Substitutions in a nanobody against a Blastopirellula cupin domain protein

The starting design was a 122-residue nanobody (VHH), modelled against a patch of strands and loops on a cupin domain protein from Blastopirellula. All structures and binding effects described here were computed, not measured.

Starting design: QVQLAESGGGLVQAGGSLRLSCAASGRDFTDPEMGWFRQAPGKERDFVAGIDIGNGDTYYADSVKGRFTITRDNYKNTLYLQMDSLKPEDTAVYYCKGGYRDRRTGGAVLVWGQGTLVTVSS

Target: MDIFNLDEVPAFTTKDSSEIRELLSHRNSAIRQQSLAEARIPIGRQTIAHYHKKTEEIYYITQGTAEMKIDGEVQSVTVGDAIAIPPGATHQITNTGAVELRLLCCCAPPYEDHDTVLLED

The two are predicted to dock like this:
Amino acid sequence: MDIFNLDEVPAFTTKDSSEIRELLSHRNSAIRQQSLAEARIPIGRQTIAHYHKKTEEIYYITQGTAEMKIDGEVQSVTVGDAIAIPPGATHQITNTGAVELRLLCCCAPPYEDHDTVLLED
Amino acid sequence: QVQLAESGGGLVQAGGSLRLSCAASGRDFTDPEMGWFRQAPGKERDFVAGIDIGNGDTYYADSVKGRFTITRDNYKNTLYLQMDSLKPEDTAVYYCKGGYRDRRTGGAVLVWGQGTLVTVSS
Repeated sequence: MDIFNLDEVPAFTTKDSSEIRELLSHRNSAIRQQSLAEARIPIGRQTIAHYHKKTEEIYYITQGTAEMKIDGEVQSVTVGDAIAIPPGATHQITNTGAVELRLLCCCAPPYEDHDTVLLED
Repeated sequence: QVQLAESGGGLVQAGGSLRLSCAASGRDFTDPEMGWFRQAPGKERDFVAGIDIGNGDTYYADSVKGRFTITRDNYKNTLYLQMDSLKPEDTAVYYCKGGYRDRRTGGAVLVWGQGTLVTVSS
């Protein structure tokens, strides 16, 4: 049985500068069609704007308050909000709160660096 | 509908201490995020300290670590900032910030207090 605890999973930095803890993916389990990770964004910081070529994404906010931008549309989000991010949609999340922003990322197909296109500035 | 009111600012000599308070009123929400920001003349508002009420985790700007302590009285819905070993560069207007879900709209809202002035003389 593939069970992983968030506190025991090592963090790494992805292309979008988020601190990521990969909980379940094809790399550590029998799951093949989706992946689950936690992202943490420091106060006053934001991810690099990016899109995924094939992957759709769900963000679920578990801590903090943020500004979510998708293809130019901007909305404030907080604990308990779920955010749909279609493939090809440019997105960026900014921690606008006073605590570390934490969210779950669900990706289908699974997250891959080569599927992710950063919009540099 | 959340309102924040800061108090406890004033003039203090370098090396001294102050305690700021932020009273939250009008709350009927599950949002446990609060913090302190400050704005020196001619500068942007900067993060000072924050607390997640649900899990108790605290966050500090590097410039205040070890000197400032954020706490919250869950009973009184009051946020505190204990400021010790104050320096002239701590001179600023200090603002309380809270995040909550607006019950009427379902939307996320960030609320600021009106600010309290702290002046640290050399």

Numbering runs sequentially along each chain, not by an antibody scheme. Binder E33 in CDR1 lay against target G64, G97 and V99 and hydrogen-bonded to T65 and A98. Framework F37 and F47 covered target A98, CDR2 gathered around target Q63, and CDR3 reached from target T96 across S76 to T78, forming a salt bridge with D81. Every substitution below was in the binder, and each mutant was compared with the parent sequence, meaning the best design up to that point.

1. G50->N/D57->M/G99->S/L110->F replaced three residues that only grazed the target (G50 at A98 and V99, D57 at R102, G99 at T65) and a leucine resting on target T65 and T96. Given these substitutions, the mutant was expected to fall far short of the parent sequence in binding. No reliable bound arrangement emerged. Filling the space beside either glycine may have caused crowding, but the effects could not be separated.

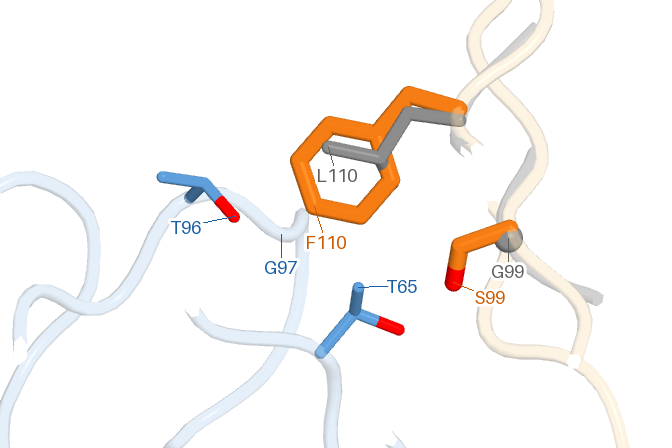
L110->F and G99->S are overlaid on the parent's pose near target T65, T96 and G97, with old side chains gray, new ones orange and target residues blue. Dashes in these pictures mark polar contacts in a single prediction; only those that persist from model to model count as bonds in the text.

2. G35->S added a side chain to a CDR1 glycine that brushed target A98. Through this one substitution, predicted affinity fell sharply. The mutant could not be placed on the target with confidence, suggesting that even serine was too large for the space beside A98, or disturbed the nanobody locally.

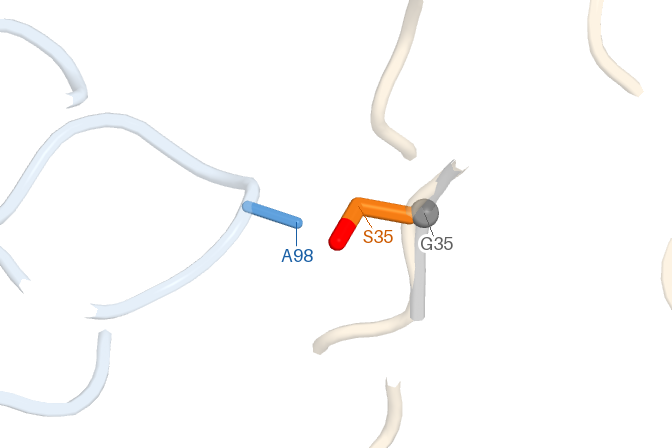
G35->S is overlaid on the parent's pose beside target A98.

3. M34->F/G50->Y/I51->L/L110->F changed three residues in faint contact with target A98 (G50 and I51 also with V99), plus the leucine on target T65 and T96. Computed affinity was greatly decreased relative to the parent sequence. No dependable complex was obtained. A tyrosine ring replacing glycine was a plausible source of clashes, though it was not tested alone.

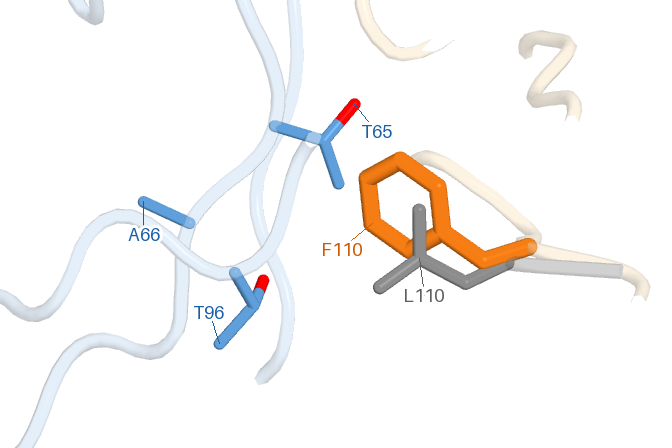
L110->F is overlaid on the parent's pose near target T65, A66 and T96.

4. G50->T altered only the CDR2 glycine that skimmed target A98 and V99. Incorporating it was predicted to reduce affinity severely, and the binding geometry became uncertain. Glycine probably mattered for the room it left: a branched side chain here could keep the target loop from settling against the nanobody.

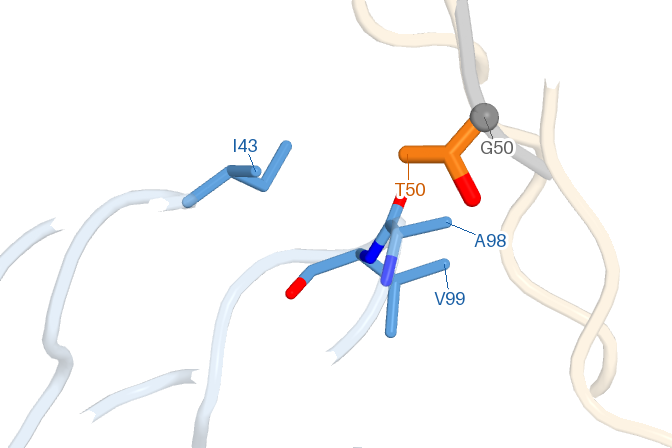
G50->T is overlaid on the parent's pose near target I43, A98 and V99.

5. R101->K exchanged the CDR3 arginine that leaned on target T78, hydrogen-bonded to the V79 backbone and paired with D81. The substitution was worth a look because, despite keeping the charge, it impaired predicted binding. Lysine retained the T78 contact and the salt bridge but lost the backbone bond, and binder L110 came off target T96. Arginine's broad guanidinium group probably served V79 and D81 together in a way that a single amine could not.

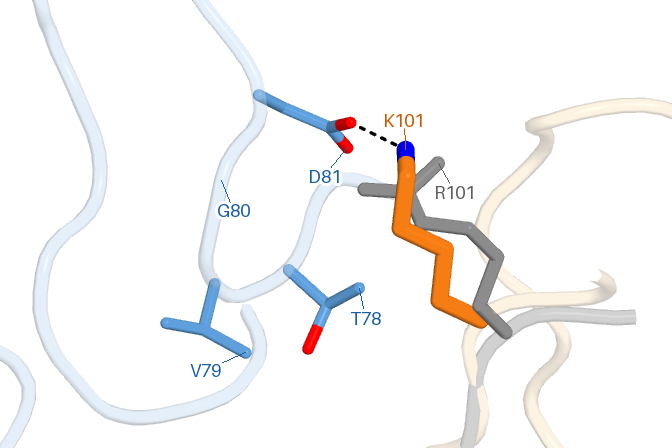
R101->K is shown with target T78, V79, G80 and D81.

6. G50->S/I51->W/D57->E/L110->S changed CDR2 residues bordering target A98, V99 and R102, along with the leucine on target T65 and T96. In terms of modelled binding, the set made the binder far inferior to the parent sequence. With no trustworthy pose, the cause remained open, although another side chain at position 50 fitted the crowding explanation.

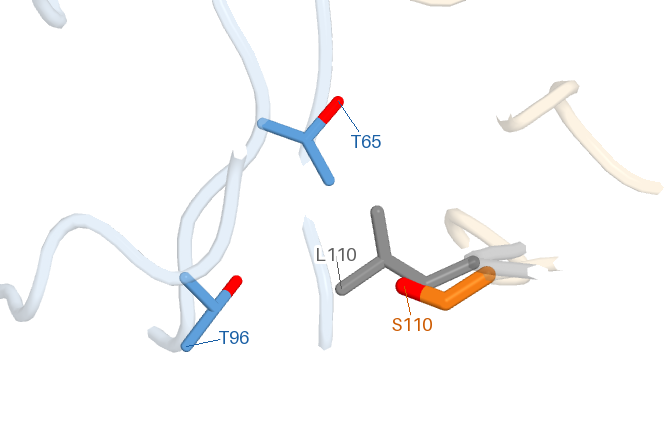
L110->S is overlaid on the parent's pose near target T65 and T96.

7. L110->F, this time alone, enlarged the residue lying on target T65 and T96. Given this substitution, the mutant was expected to roughly equal the parent sequence in binding, and it was not kept. Phenylalanine held on to T65 but not T96. The position apparently had room for a ring, so this change alone was unlikely to explain mutants 1 and 3.

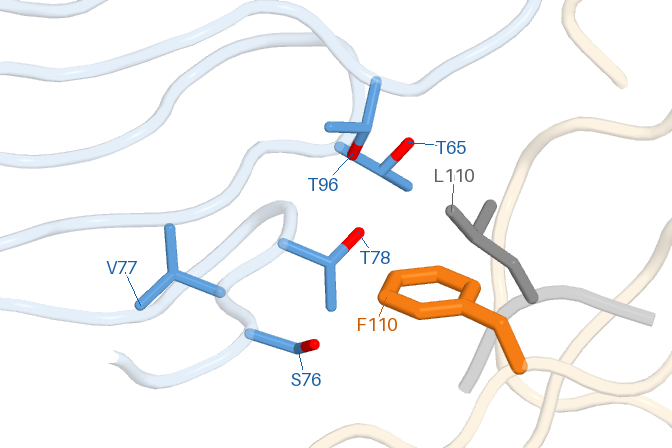
L110->F is shown with target T65, S76, V77, T78 and T96.

8. I51->N/D52->Y/Y59->F/L110->Y replaced I51 at the edge of target A98 and V99, D52 on target Q63, L110 on target T65 and T96, and Y59, which covered target I43, V99 and E100 and hydrogen-bonded to Q63. Through these substitutions, predicted affinity dropped steeply. No convincing complex was found. Phenylalanine lacks the hydroxyl for the Q63 bond, but bulk at 52 or polarity at 51 could equally have contributed.

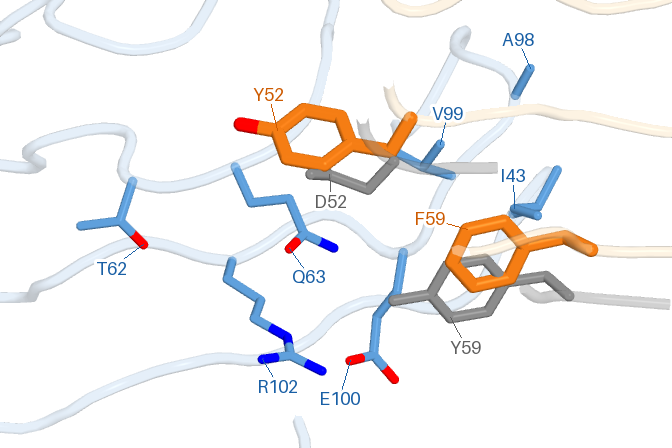
Y59->F and D52->Y are shown with target residues including I43, Q63, V99 and E100.

9. D52->E lengthened the acidic side chain lying against target Q63. Computed affinity approximately matched that of the parent sequence, which was retained. Glutamate still met Q63, while binder N55 lost its hydrogen bond to that residue. The extra reach seemed to offer no net benefit.

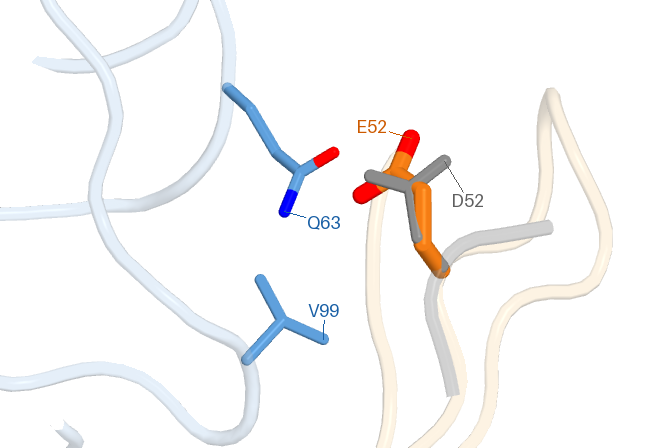
D52->E is shown with target Q63 and V99.

10. E33->D shortened the residue that sat against target G64, G97 and V99 and hydrogen-bonded to the T65 side chain and the T65 and A98 backbones. Incorporating it was predicted to boost affinity, and this mutant became the parent sequence. Aspartate preserved all those contacts. Binder D31 gained hydrogen bonds to target T65 and T78, while L110 lost its contact with target T96. The shorter, less flexible side chain may have drawn CDR1 closer while satisfying the same polar partners.

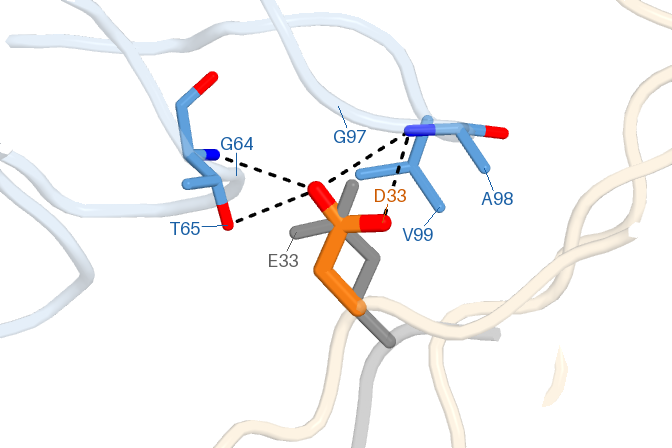
E33->D is shown with target G64, T65, G97, A98 and V99.

11. F29->Y/D31->L/P32->A/D52->A replaced F29, which had no consistent target contact, D31, bonded to target T65 and T78, P32, resting on target V79, and D52, by now only grazing target Q63 and V99. The combination merited a look because it improved predicted binding, and all four substitutions passed into the parent sequence. A52 nestled against Q63 and V99, A32 made only glancing contacts, and neither Y29 nor L31 engaged the target steadily. Binder R101 and L110 regained packing against target T78 and T96, respectively, while D33 lost its contact with target G97 and its bond to the T65 backbone. Replacing a charge beside hydrophobic V99 with a methyl group may have helped, but no substitution could be credited individually.

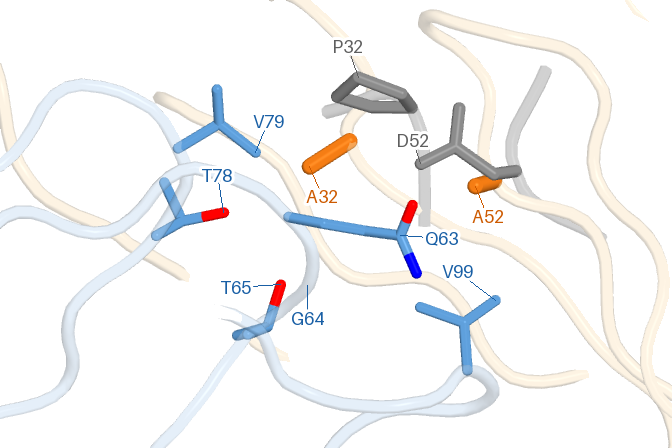
D52->A and P32->A are shown with target Q63, G64, T65, T78, V79 and V99.

12. G50->S/Y59->V/Y100->F/A108->L changed the glycine beside target A98 and V99, the tyrosine spanning target I43, Q63, V99 and E100, a tyrosine brushing target T65 and T78, and the alanine against target S76, V77 and T78. For binding, these changes were predicted to leave the mutant much inferior to the parent sequence. Its placement was unreliable. Crowding at 50 or 108 and loss of the ring at 59 were all possible causes.

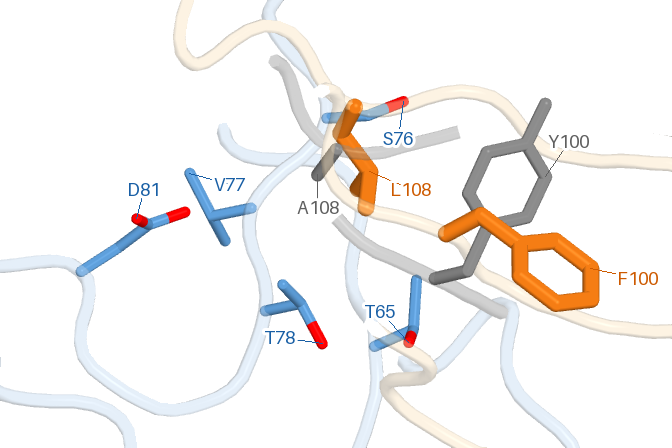
A108->L and Y100->F are shown with target T65, S76, V77, T78 and D81.

13. A32->N put an amide where alanine had lightly touched target G64, T65, T78 and V79. Given this substitution, the mutant was expected to bind about as well as the parent sequence, and alanine stayed. Asparagine hydrogen-bonded to T78 and lay against V79. The added contacts brought no evident gain, perhaps because stripping water from the amide offset them.

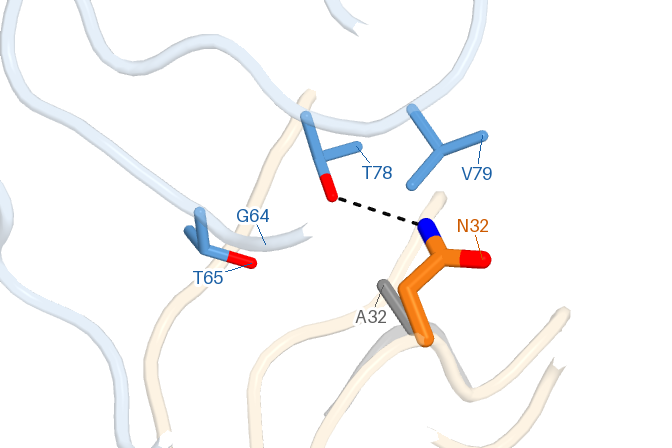
A32->N is shown with target G64, T65, T78 and V79.

14. I51->L moved the branch point of a side chain on the fringe of target A98 and V99. With the binder so modified, predicted affinity held about steady, and the parent sequence was unchanged. Leucine made the same marginal contacts, suggesting that the target hardly distinguished the two isomers.

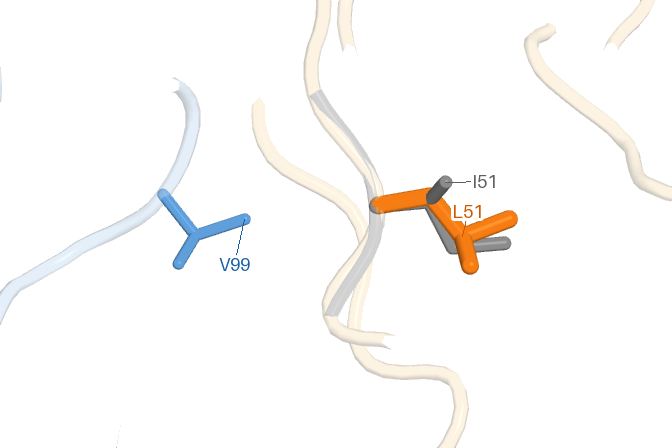
I51->L is shown with target V99.

15. D33->N/Y59->W/G99->N/A108->P replaced the aspartate bonded to target T65 and A98, the tyrosine over target I43, Q63, V99 and E100, the glycine near target T65, and the alanine on target S76 to T78. Modelled affinity was far lower than that of the parent sequence, and no credible pose remained to explain why. Lost charge at 33, added bulk at 59 or 99, and proline's backbone constraint could each have played a part.

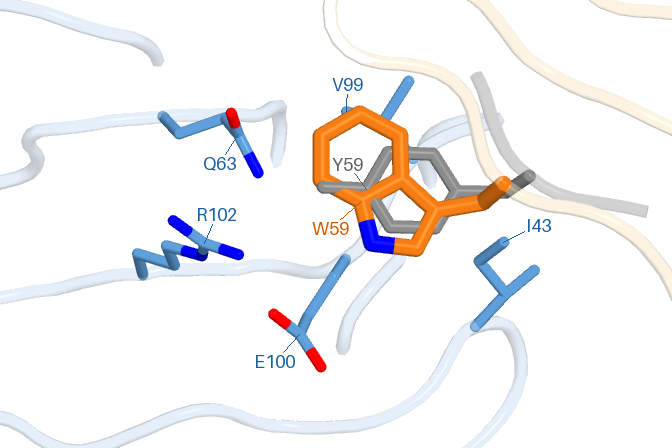
Y59->W is shown with target I43, Q63, V99, E100 and R102.

The best design overall was mutant 11, carrying F29->Y/D31->L/P32->A/E33->D/D52->A. It was predicted to bind far better than the starting design, and its interface was modelled with confidence.

Final design: QVQLAESGGGLVQAGGSLRLSCAASGRDYTLADMGWFRQAPGKERDFVAGIAIGNGDTYYADSVKGRFTITRDNYKNTLYLQMDSLKPEDTAVYYCKGGYRDRRTGGAVLVWGQGTLVTVSS

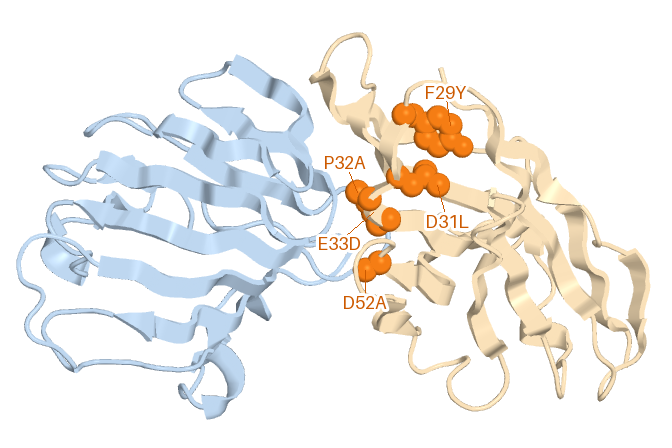
The final complex is shown with the target pale blue, the binder pale orange and the side chains that differ from the start as orange spheres.

The predictions favored a short carboxylate at binder position 33, hydrogen-bonded to target T65 and the A98 backbone, and arginine over lysine at 101, reaching both target D81 and the V79 backbone. The best design covered target I43 and A98 to E100 with aromatic F37, F47 and Y59, bonded to target Q63 through N55 and Y59, and held the target T96 backbone with K97. Small A52 and A108 fitted against target Q63 and V99 and the S76 to T78 strand, respectively. None of these supporting residues had its contribution isolated, and A52 arrived together with three CDR1 changes. Leucine and phenylalanine served about equally at 110, against target T65.

The predictions argued most clearly against adding side chains at binder G35 and G50, beside target A98, where even serine at 35 or threonine at 50 was very costly. Changes to Y59, G99 or A108 also warranted caution, though they appeared only in combinations. Overall, the models favored leaving room for the target's A98 loop and satisfying nearby backbone groups, while extra contacts alone did not ensure better predicted binding.